Student: The target is [ribosomal protein bS18]-alanine N-acetyltransferase from Pseudomonadota.

Target sequence: MRSEDIAWVMCHEPQLYPYPWTAGNFADSLSAGYLCRIVCQGDAPVGYAVMMLILDEAHLLNISVIANAQRQGVGHMLLTLMCDEARALGATQCFLEVRPSNAAALALYERFGFVGIARRRGYYPAPDGREDAIVMRAAL

Starting minibinder: MLRKNGVTTRRTGEAIEVTFKGRTYRLPFSDMPPENRDDSEYIRLMFREIWRKAGASLADMSTMINVLKEFLEIRAQ

Predicted complex (target, then binder):
């Protein structure tokens, strides 16, 4: 991902999430040196992810597949590529947070080998208050 | 208490504290499930969020997490 790619990301991010990341969040991630990647089918971008790597610990901050490319294994492929890059850079574990209400994401993470290790109370905004996060971990 | 690479780490009766470059970051035990209060992986995850929200650079976070990890491993023995 480069700064010029953020315009394309912002065409999709607000349509994928009720509480989307901002263009500034993606720009800050690039400036901070996070692993920011776009996956393509041919020349067509179909997904993106942001991962923070600190020593031997990776933290998946965002993983997204555009609506018309969903349910085609793109999410699993992108997660595999991100984790393979993190492992090559010395990561031995990957962490993430996920809404309990996000069944599709939970299913993806569990199939990949993530397990729930904790809860963060009220981590996410929700229409009627706050929603907890499930903290998940996978060995790399 | 561990002091290394300009990082001071300590565990009080109420919190784990990390000091670096004149700033102290605090993780109160009241913010943690009781079962996770000695969990090195969980504590490091919580501090990564604290530091990220505070605007710490990746280099500073890497320096602090390295010392925090060593501190938590020493304490577990």

Tutor: Every structure and binding outcome here comes from computation rather than experiment.

Student: How does swapping the binder's asparagine 36 to isoleucine and isoleucine 65 to leucine affect binding?

Tutor: The mutant is predicted to bind more weakly than the parent, meaning the best design so far. In the parent, loop residue Asn36 grazes target Ile117 and Ala118, while Ile65, on helix 2, rests against target Ile54 and Leu55. The mutant cannot be placed reliably, and neither swap can be singled out.

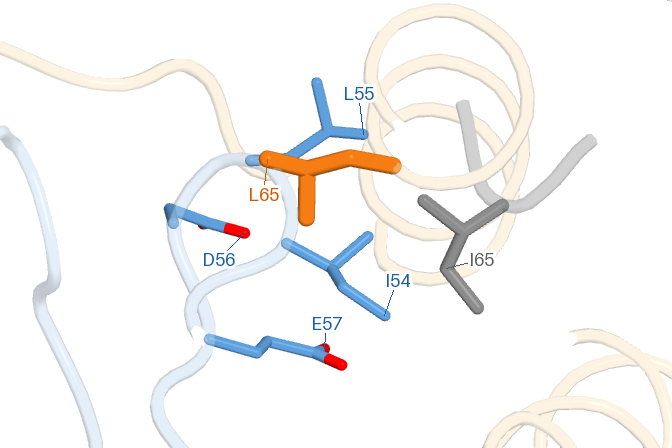
Isoleucine 65 to leucine on the parent's pose, with the old side chain gray, the new one orange and target residues, including Ile54 and Leu55, blue. Each close-up shows one of several predicted models, with close polar atoms joined by dashes; only those that persist from model to model count as bonds in the text.

Student: Would you keep or drop tyrosine 42 to leucine?

Tutor: Drop it from this parent; predicted binding suffers. Tyr42, on helix 1, lies against target Ala118. The mutant has no dependable pose, so its contacts cannot explain the decline.

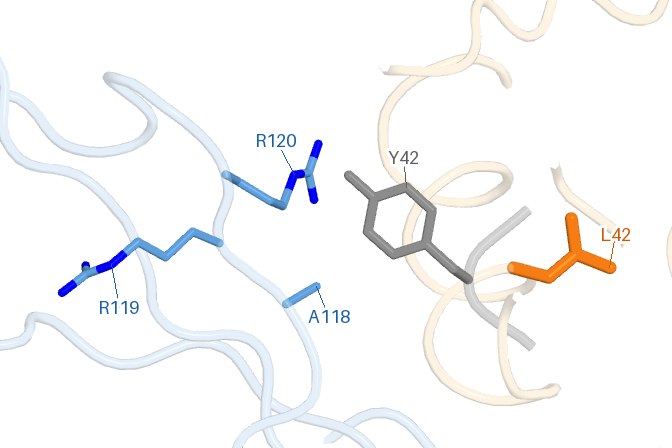
Tyrosine 42 to leucine on the parent's pose, near target Ala118, Arg119 and Arg120.

Student: How does aspartate 39 to asparagine with leucine 45 to valine rank?

Tutor: Far above the parent in predicted binding, and both swaps carry forward. Leu45 touches target Phe95, whereas Val45 meets His59, Phe95 and Val135. Asn39 brushes target Ile117, where aspartate has no lasting contact. Elsewhere, binder Pro33 and Glu41 gain contacts with target Arg121 and Ile117 respectively, and binder Asn36 hydrogen-bonds to the target's Arg119 backbone. A shorter side chain may let helix 1 settle against the target's strands, though either swap could be responsible.

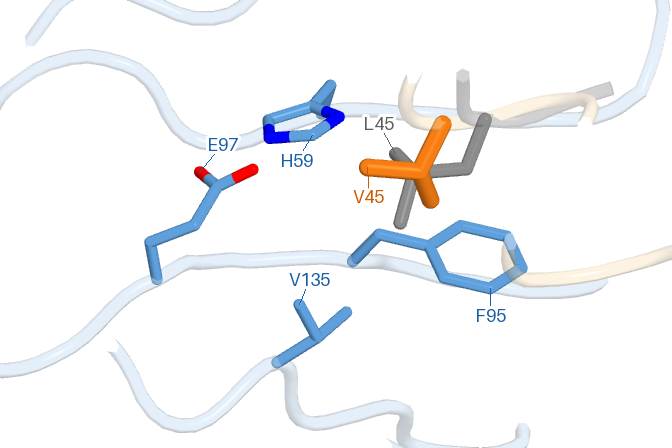
Leucine 45 to valine, among target His59, Phe95, Glu97 and Val135.

Student: Is glutamate 49 to tryptophan with methionine 61 to alanine expected to increase affinity?

Tutor: No; a large decrease is expected. Binder Glu49 forms a salt bridge with target Arg120 and touches Tyr123, while binder Met61 lies against target Met52 and Ile54. The mutant has no trustworthy pose. Lost charge pairing, added bulk or lost hydrophobic contact could each contribute.

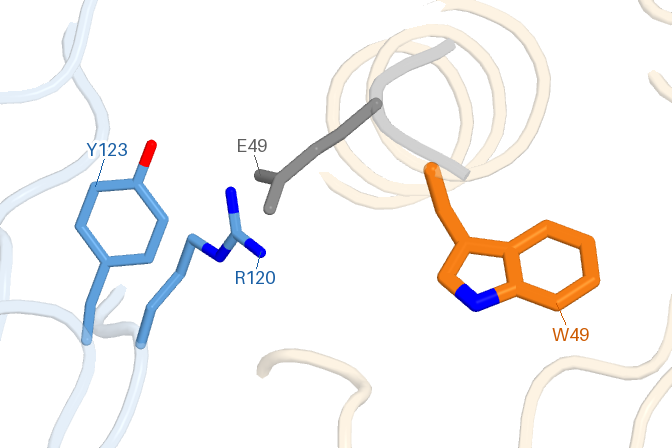
Glutamate 49 to tryptophan on the parent's pose, beside target Arg120 and Tyr123.

Student: Describe how the methionine 46 to glutamine mutant binds.

Tutor: About as the parent does, by prediction, so methionine stays. Both side chains lean on target Arg120. Glutamine adds a hydrogen bond to it, but binder Asn36 loses its bond to the target's Arg119 backbone, perhaps offsetting the gain.

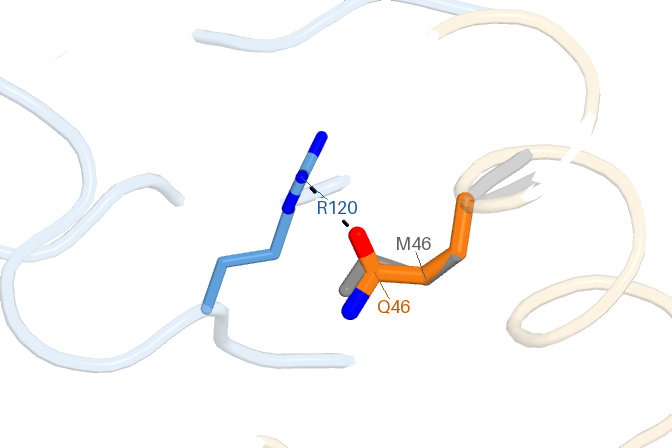
Methionine 46 to glutamine, beside target Arg120.

Student: Would you keep asparagine 36 to tyrosine with arginine 44 to asparagine?

Tutor: Drop it; modelled binding suffers badly. In the parent, Asn36 bonds to the target's Arg119 backbone and Arg44 forms a salt bridge with target Glu57. A short, neutral asparagine cannot replace that bridge, but with two swaps and no reliable pose, the cause stays uncertain.

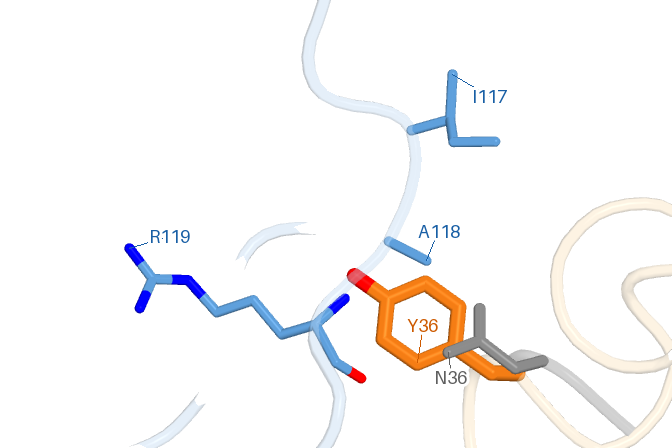
Asparagine 36 to tyrosine, near target Ile117, Ala118 and Arg119.

Student: Where does tyrosine 42 to leucine with valine 45 to isoleucine rank?

Tutor: Far below the parent in the predictions. Tyr42 now contacts target Ala118, Arg120 and Val135, and Val45 sits against target His59, Phe95 and Val135. The mutant's placement is uncertain. Isoleucine's extra carbon might crowd a site that suits valine, but this pair does not isolate that effect.

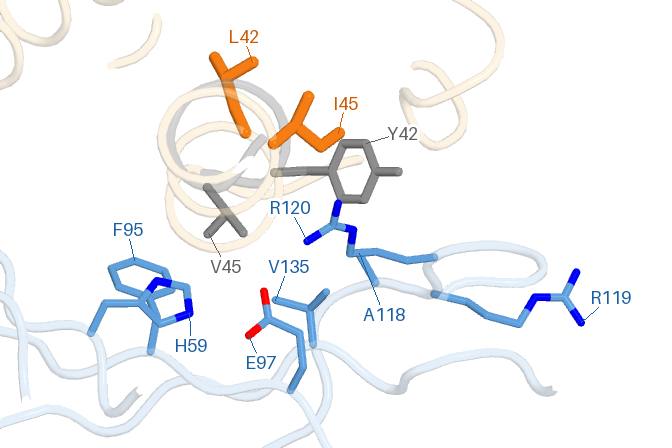
Valine 45 to isoleucine and tyrosine 42 to leucine on the parent's pose, near target His59, Phe95, Ala118 and Val135.

Student: Should isoleucine 65 to valine raise affinity?

Tutor: No; little change is expected, and isoleucine stays. Ile65 touches target Ile54 and Leu55, while the shorter valine reaches only Leu55. That suggests its contact with Ile54 is dispensable.

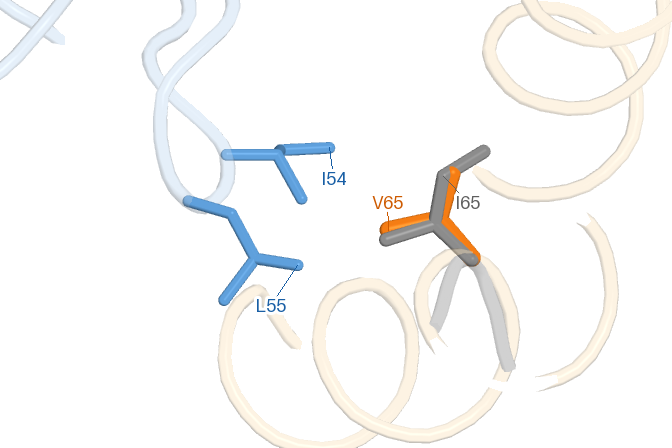
Isoleucine 65 to valine, beside target Ile54 and Leu55.

Student: How does arginine 48 to asparagine with lysine 69 to histidine compare with the parent?

Tutor: It is predicted to bind far more weakly. Arg48 lies along target Met52 and Ile54 and pairs with Glu57. Asn48 keeps only Met52 of these, adding a hydrogen bond to target His59. His69 gives up lysine's salt bridge to target Asp56 and finds no steady partner. Losing both bridges to this acidic stretch may be costly, though their shares cannot be separated.

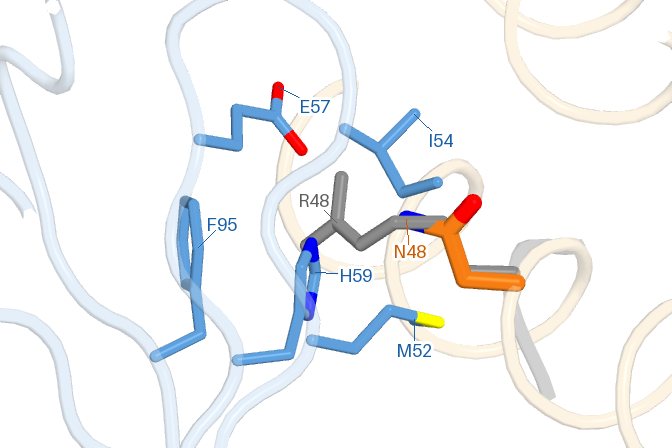
Arginine 48 to asparagine, near target Met52, Ile54, Glu57 and His59.

Student: Is glutamate 49 to arginine one to keep?

Tutor: Drop it; computed binding suffers. Glu49 pairs with target Arg120 but sits near the like charge of target Glu97. Arginine reverses this, pairing with Glu97 while approaching Arg120, and both versions touch target Tyr123. Between these opposite charges, pairing with Arg120 seems the better bargain.

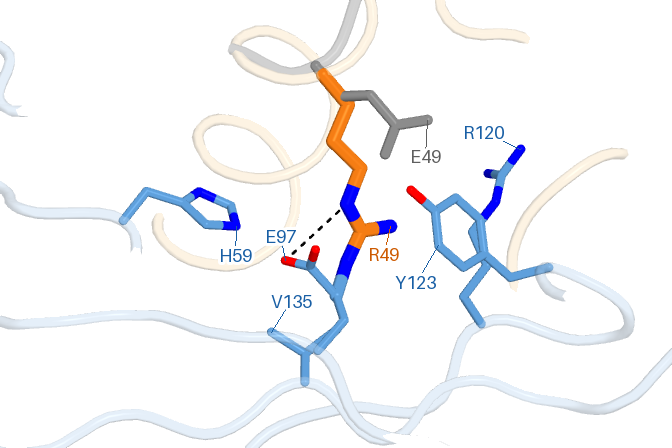
Glutamate 49 to arginine, among target Glu97, Arg120 and Tyr123.

Student: How should arginine 48 to alanine be ranked?

Tutor: Above the parent in predicted binding, so it becomes the new parent. Alanine gives up arginine's contacts with target Met52, Ile54 and Glu57 and touches His59 instead. Binder Arg44 now lies against target Glu57, and binder Ser62 hydrogen-bonds to the target's Leu55 backbone, although some other contacts lapse, including binder Val45 with His59. A small residue may let the helices seat more comfortably while Arg44 satisfies Glu57.

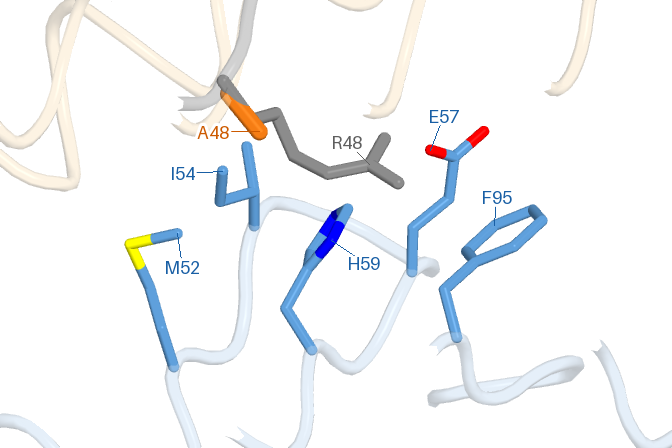
Arginine 48 to alanine, near target Met52, Ile54, Glu57 and His59.

Student: Is glutamate 35 to glutamine with methionine 46 to histidine expected to strengthen binding?

Tutor: No; a steep fall is expected. Binder Glu35 has no stable target contact, while Met46 rests on target Arg120. Histidine's ring may fit there less well than flexible methionine or glutamine, but the mutant lacks a credible pose and the loop swap could also matter.

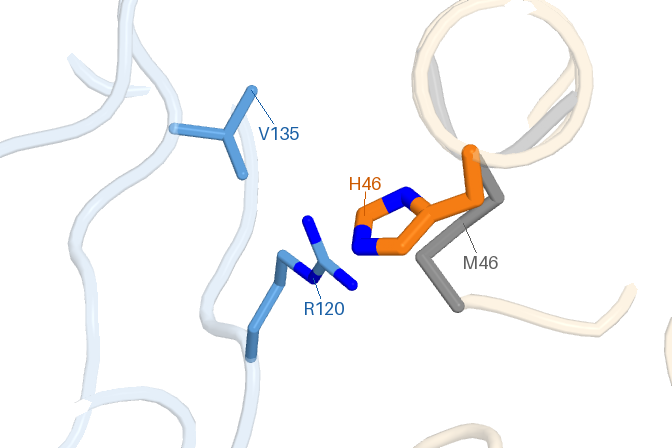
Methionine 46 to histidine on the parent's pose, near target Arg120 and Val135.

Student: How does the serine 62 to asparagine mutant bind?

Tutor: Much like the parent in the model, so serine stays. Asparagine preserves the hydrogen bond to the target's Leu55 backbone and also nestles against that residue, with no evident benefit.

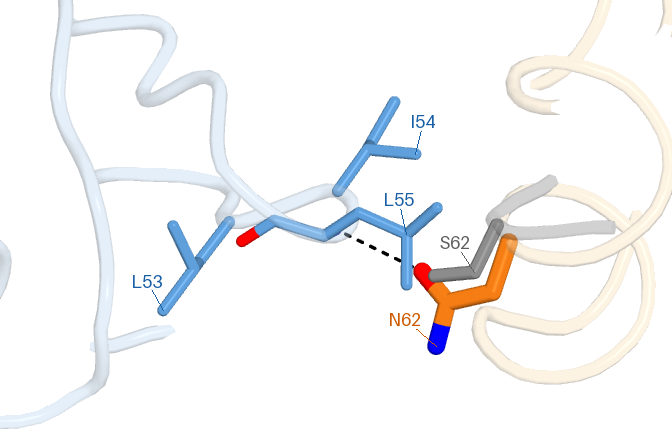
Serine 62 to asparagine, beside target Leu53, Ile54 and Leu55.

Student: Would you keep proline 33 to glutamate with serine 62 to glutamine?

Tutor: Either way; predicted binding hardly shifts, and the parent stands. Glu33 retains proline's contact with target Arg121 and adds a salt bridge to it. Gln62 trades serine's hydrogen bond for packing against target Ile54 and Leu55. The swaps may each be neutral, or they may cancel.

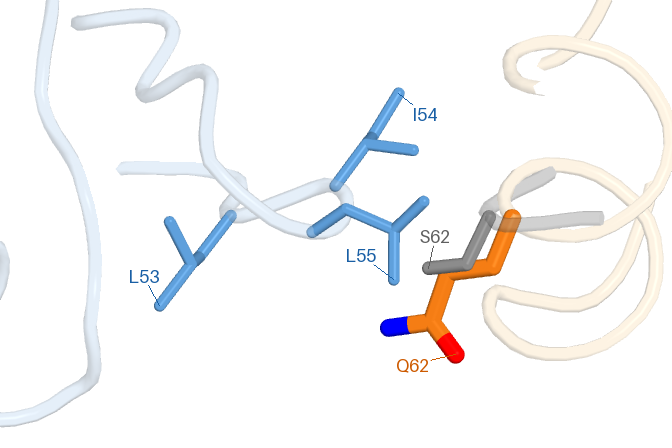
Serine 62 to glutamine, beside target Leu53, Ile54 and Leu55.

Student: Where would you rank alanine 48 to leucine with serine 62 to phenylalanine?

Tutor: Far below the parent, by prediction. Leu48 reaches target Met52 and Ile54 as well as His59, and Phe62 replaces serine's hydrogen bond with packing on target Ile54 and Leu55. Meanwhile binder Asn39 loses a bond to the target's Ile117 backbone, and binder Arg44 and Arg52 lose packing against target Glu57 and Met52 respectively. The added bulk may displace its neighbors.

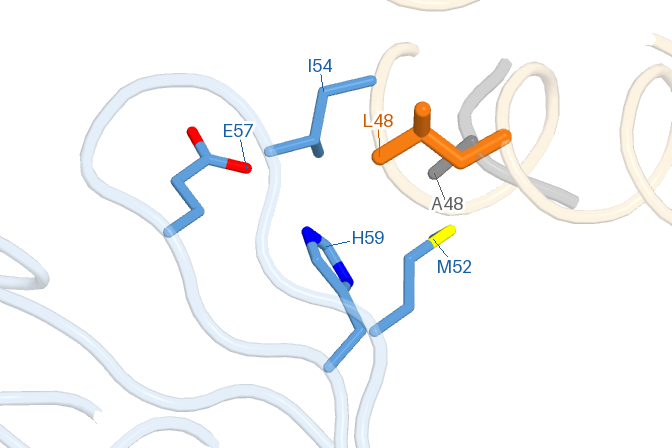
Alanine 48 to leucine in the double mutant, near target Met52, Ile54 and His59.

Student: Is alanine 48 to leucine alone expected to increase affinity?

Tutor: No; a decrease is expected, though less than for the pair. Leucine again adds target Met52 and Ile54, binder Arg44 and Arg52 lose the same packing, and binder Ser62 loses its hydrogen bond. Position 48 appears to prefer a small residue, and phenylalanine 62 seems to add its own penalty alongside leucine.

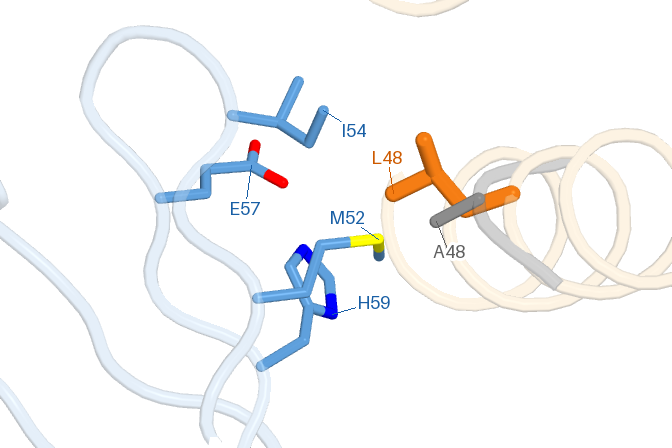
Alanine 48 to leucine alone, near target Met52, Ile54, Glu57 and His59.

Student: How does tyrosine 42 to leucine affect binding in the current parent?

Tutor: This mutant is predicted to bind more tightly, and it becomes the parent. Leucine keeps tyrosine's contacts with target Ala118 and Arg120 but not Val135. Binder Glu49 gains contact with target Tyr123 while nearing Glu97, binder Lys69 gains a salt bridge to target Glu57, and binder Asn36 loses its hydrogen bond. The same swap hurts the starting design, so its value apparently depends on the surrounding swaps, perhaps through how helix 1 sits.

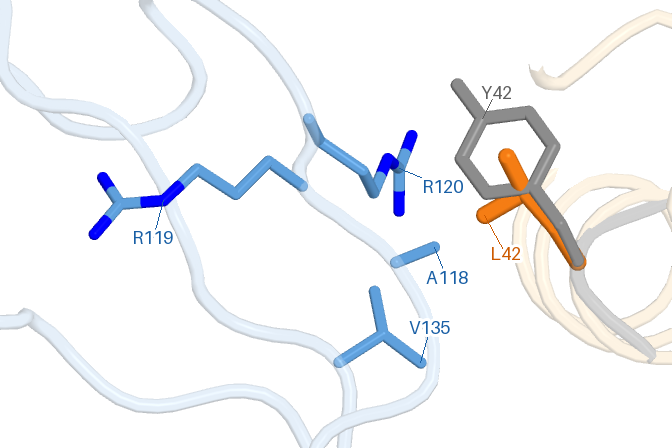
Tyrosine 42 to leucine, near target Ala118, Arg120 and Val135.

Student: Would you keep or drop methionine 61 to aspartate?

Tutor: Drop it; predicted binding suffers greatly. Met61 covers target Met52 and Ile54, whereas aspartate makes no lasting contact. A short, charged side chain is probably a poor match for that hydrophobic patch.

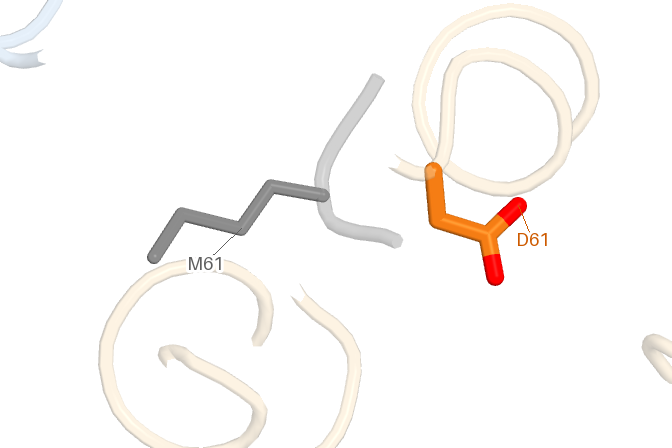
Methionine 61 to aspartate, with the parent laid onto the mutant's pose and no target residue near enough to draw.

Student: How does threonine 19 to arginine rank?

Tutor: About level with the parent in predicted binding, so threonine stays. Neither residue at this position on the binder's third strand holds a contact with the target, which probably explains the indifference.

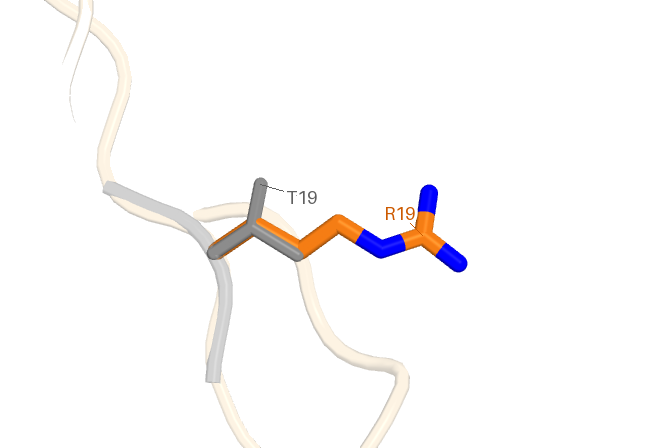
Threonine 19 to arginine, with no target residue near enough to draw.

Student: Which design is best overall?

Tutor: The one combining aspartate 39 to asparagine, tyrosine 42 to leucine, leucine 45 to valine and arginine 48 to alanine. It is predicted to bind far better than the start, with a confidently modelled interface.

Final sequence: MLRKNGVTTRRTGEAIEVTFKGRTYRLPFSDMPPENRDNSELIRVMFAEIWRKAGASLADMSTMINVLKEFLEIRAQ

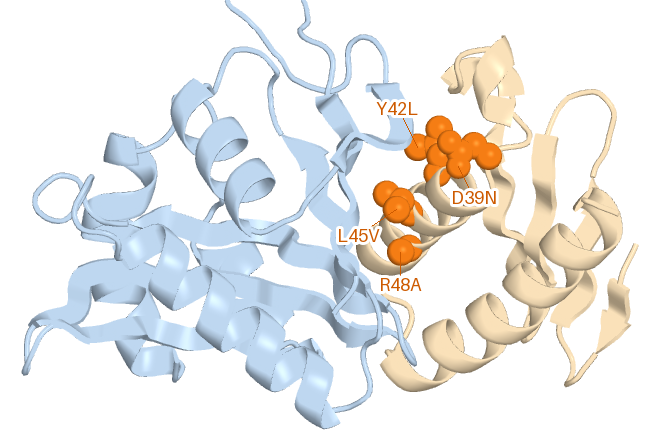
The final complex, with the target pale blue, the binder pale orange and side chains that differ from the start as orange spheres.

Student: What does this target want from a binder?

Tutor: On helix 1, the predictions favor modest nonpolar side chains in combination: Val45 against target Phe95 and Val135, Ala48 against target His59 and, with those in place, Leu42 against target Ala118 and Arg120. Position 46 accepts methionine or glutamine. Charge pairs surround them, joining binder Glu41, Arg44 and Glu49 to target Arg137, Glu57 and Arg120 respectively, while binder Asn39 bonds to the target's Ile117 backbone.

On helix 2, they favor hydrophobic Met61 over target Met52 and Ile54, isoleucine or valine at 65 beside target Leu55, and a polar residue at 62. The best design also keeps Lys69 paired with target Asp56 and Glu57, and Arg52 and Leu58 against target Tyr34.

They disfavor bulk at binder position 48, especially with phenylalanine at 62, as well as arginine at 49 and aspartate at 61. Extra contacts alone do not ensure better predicted binding, so judge each swap in the design that will carry it.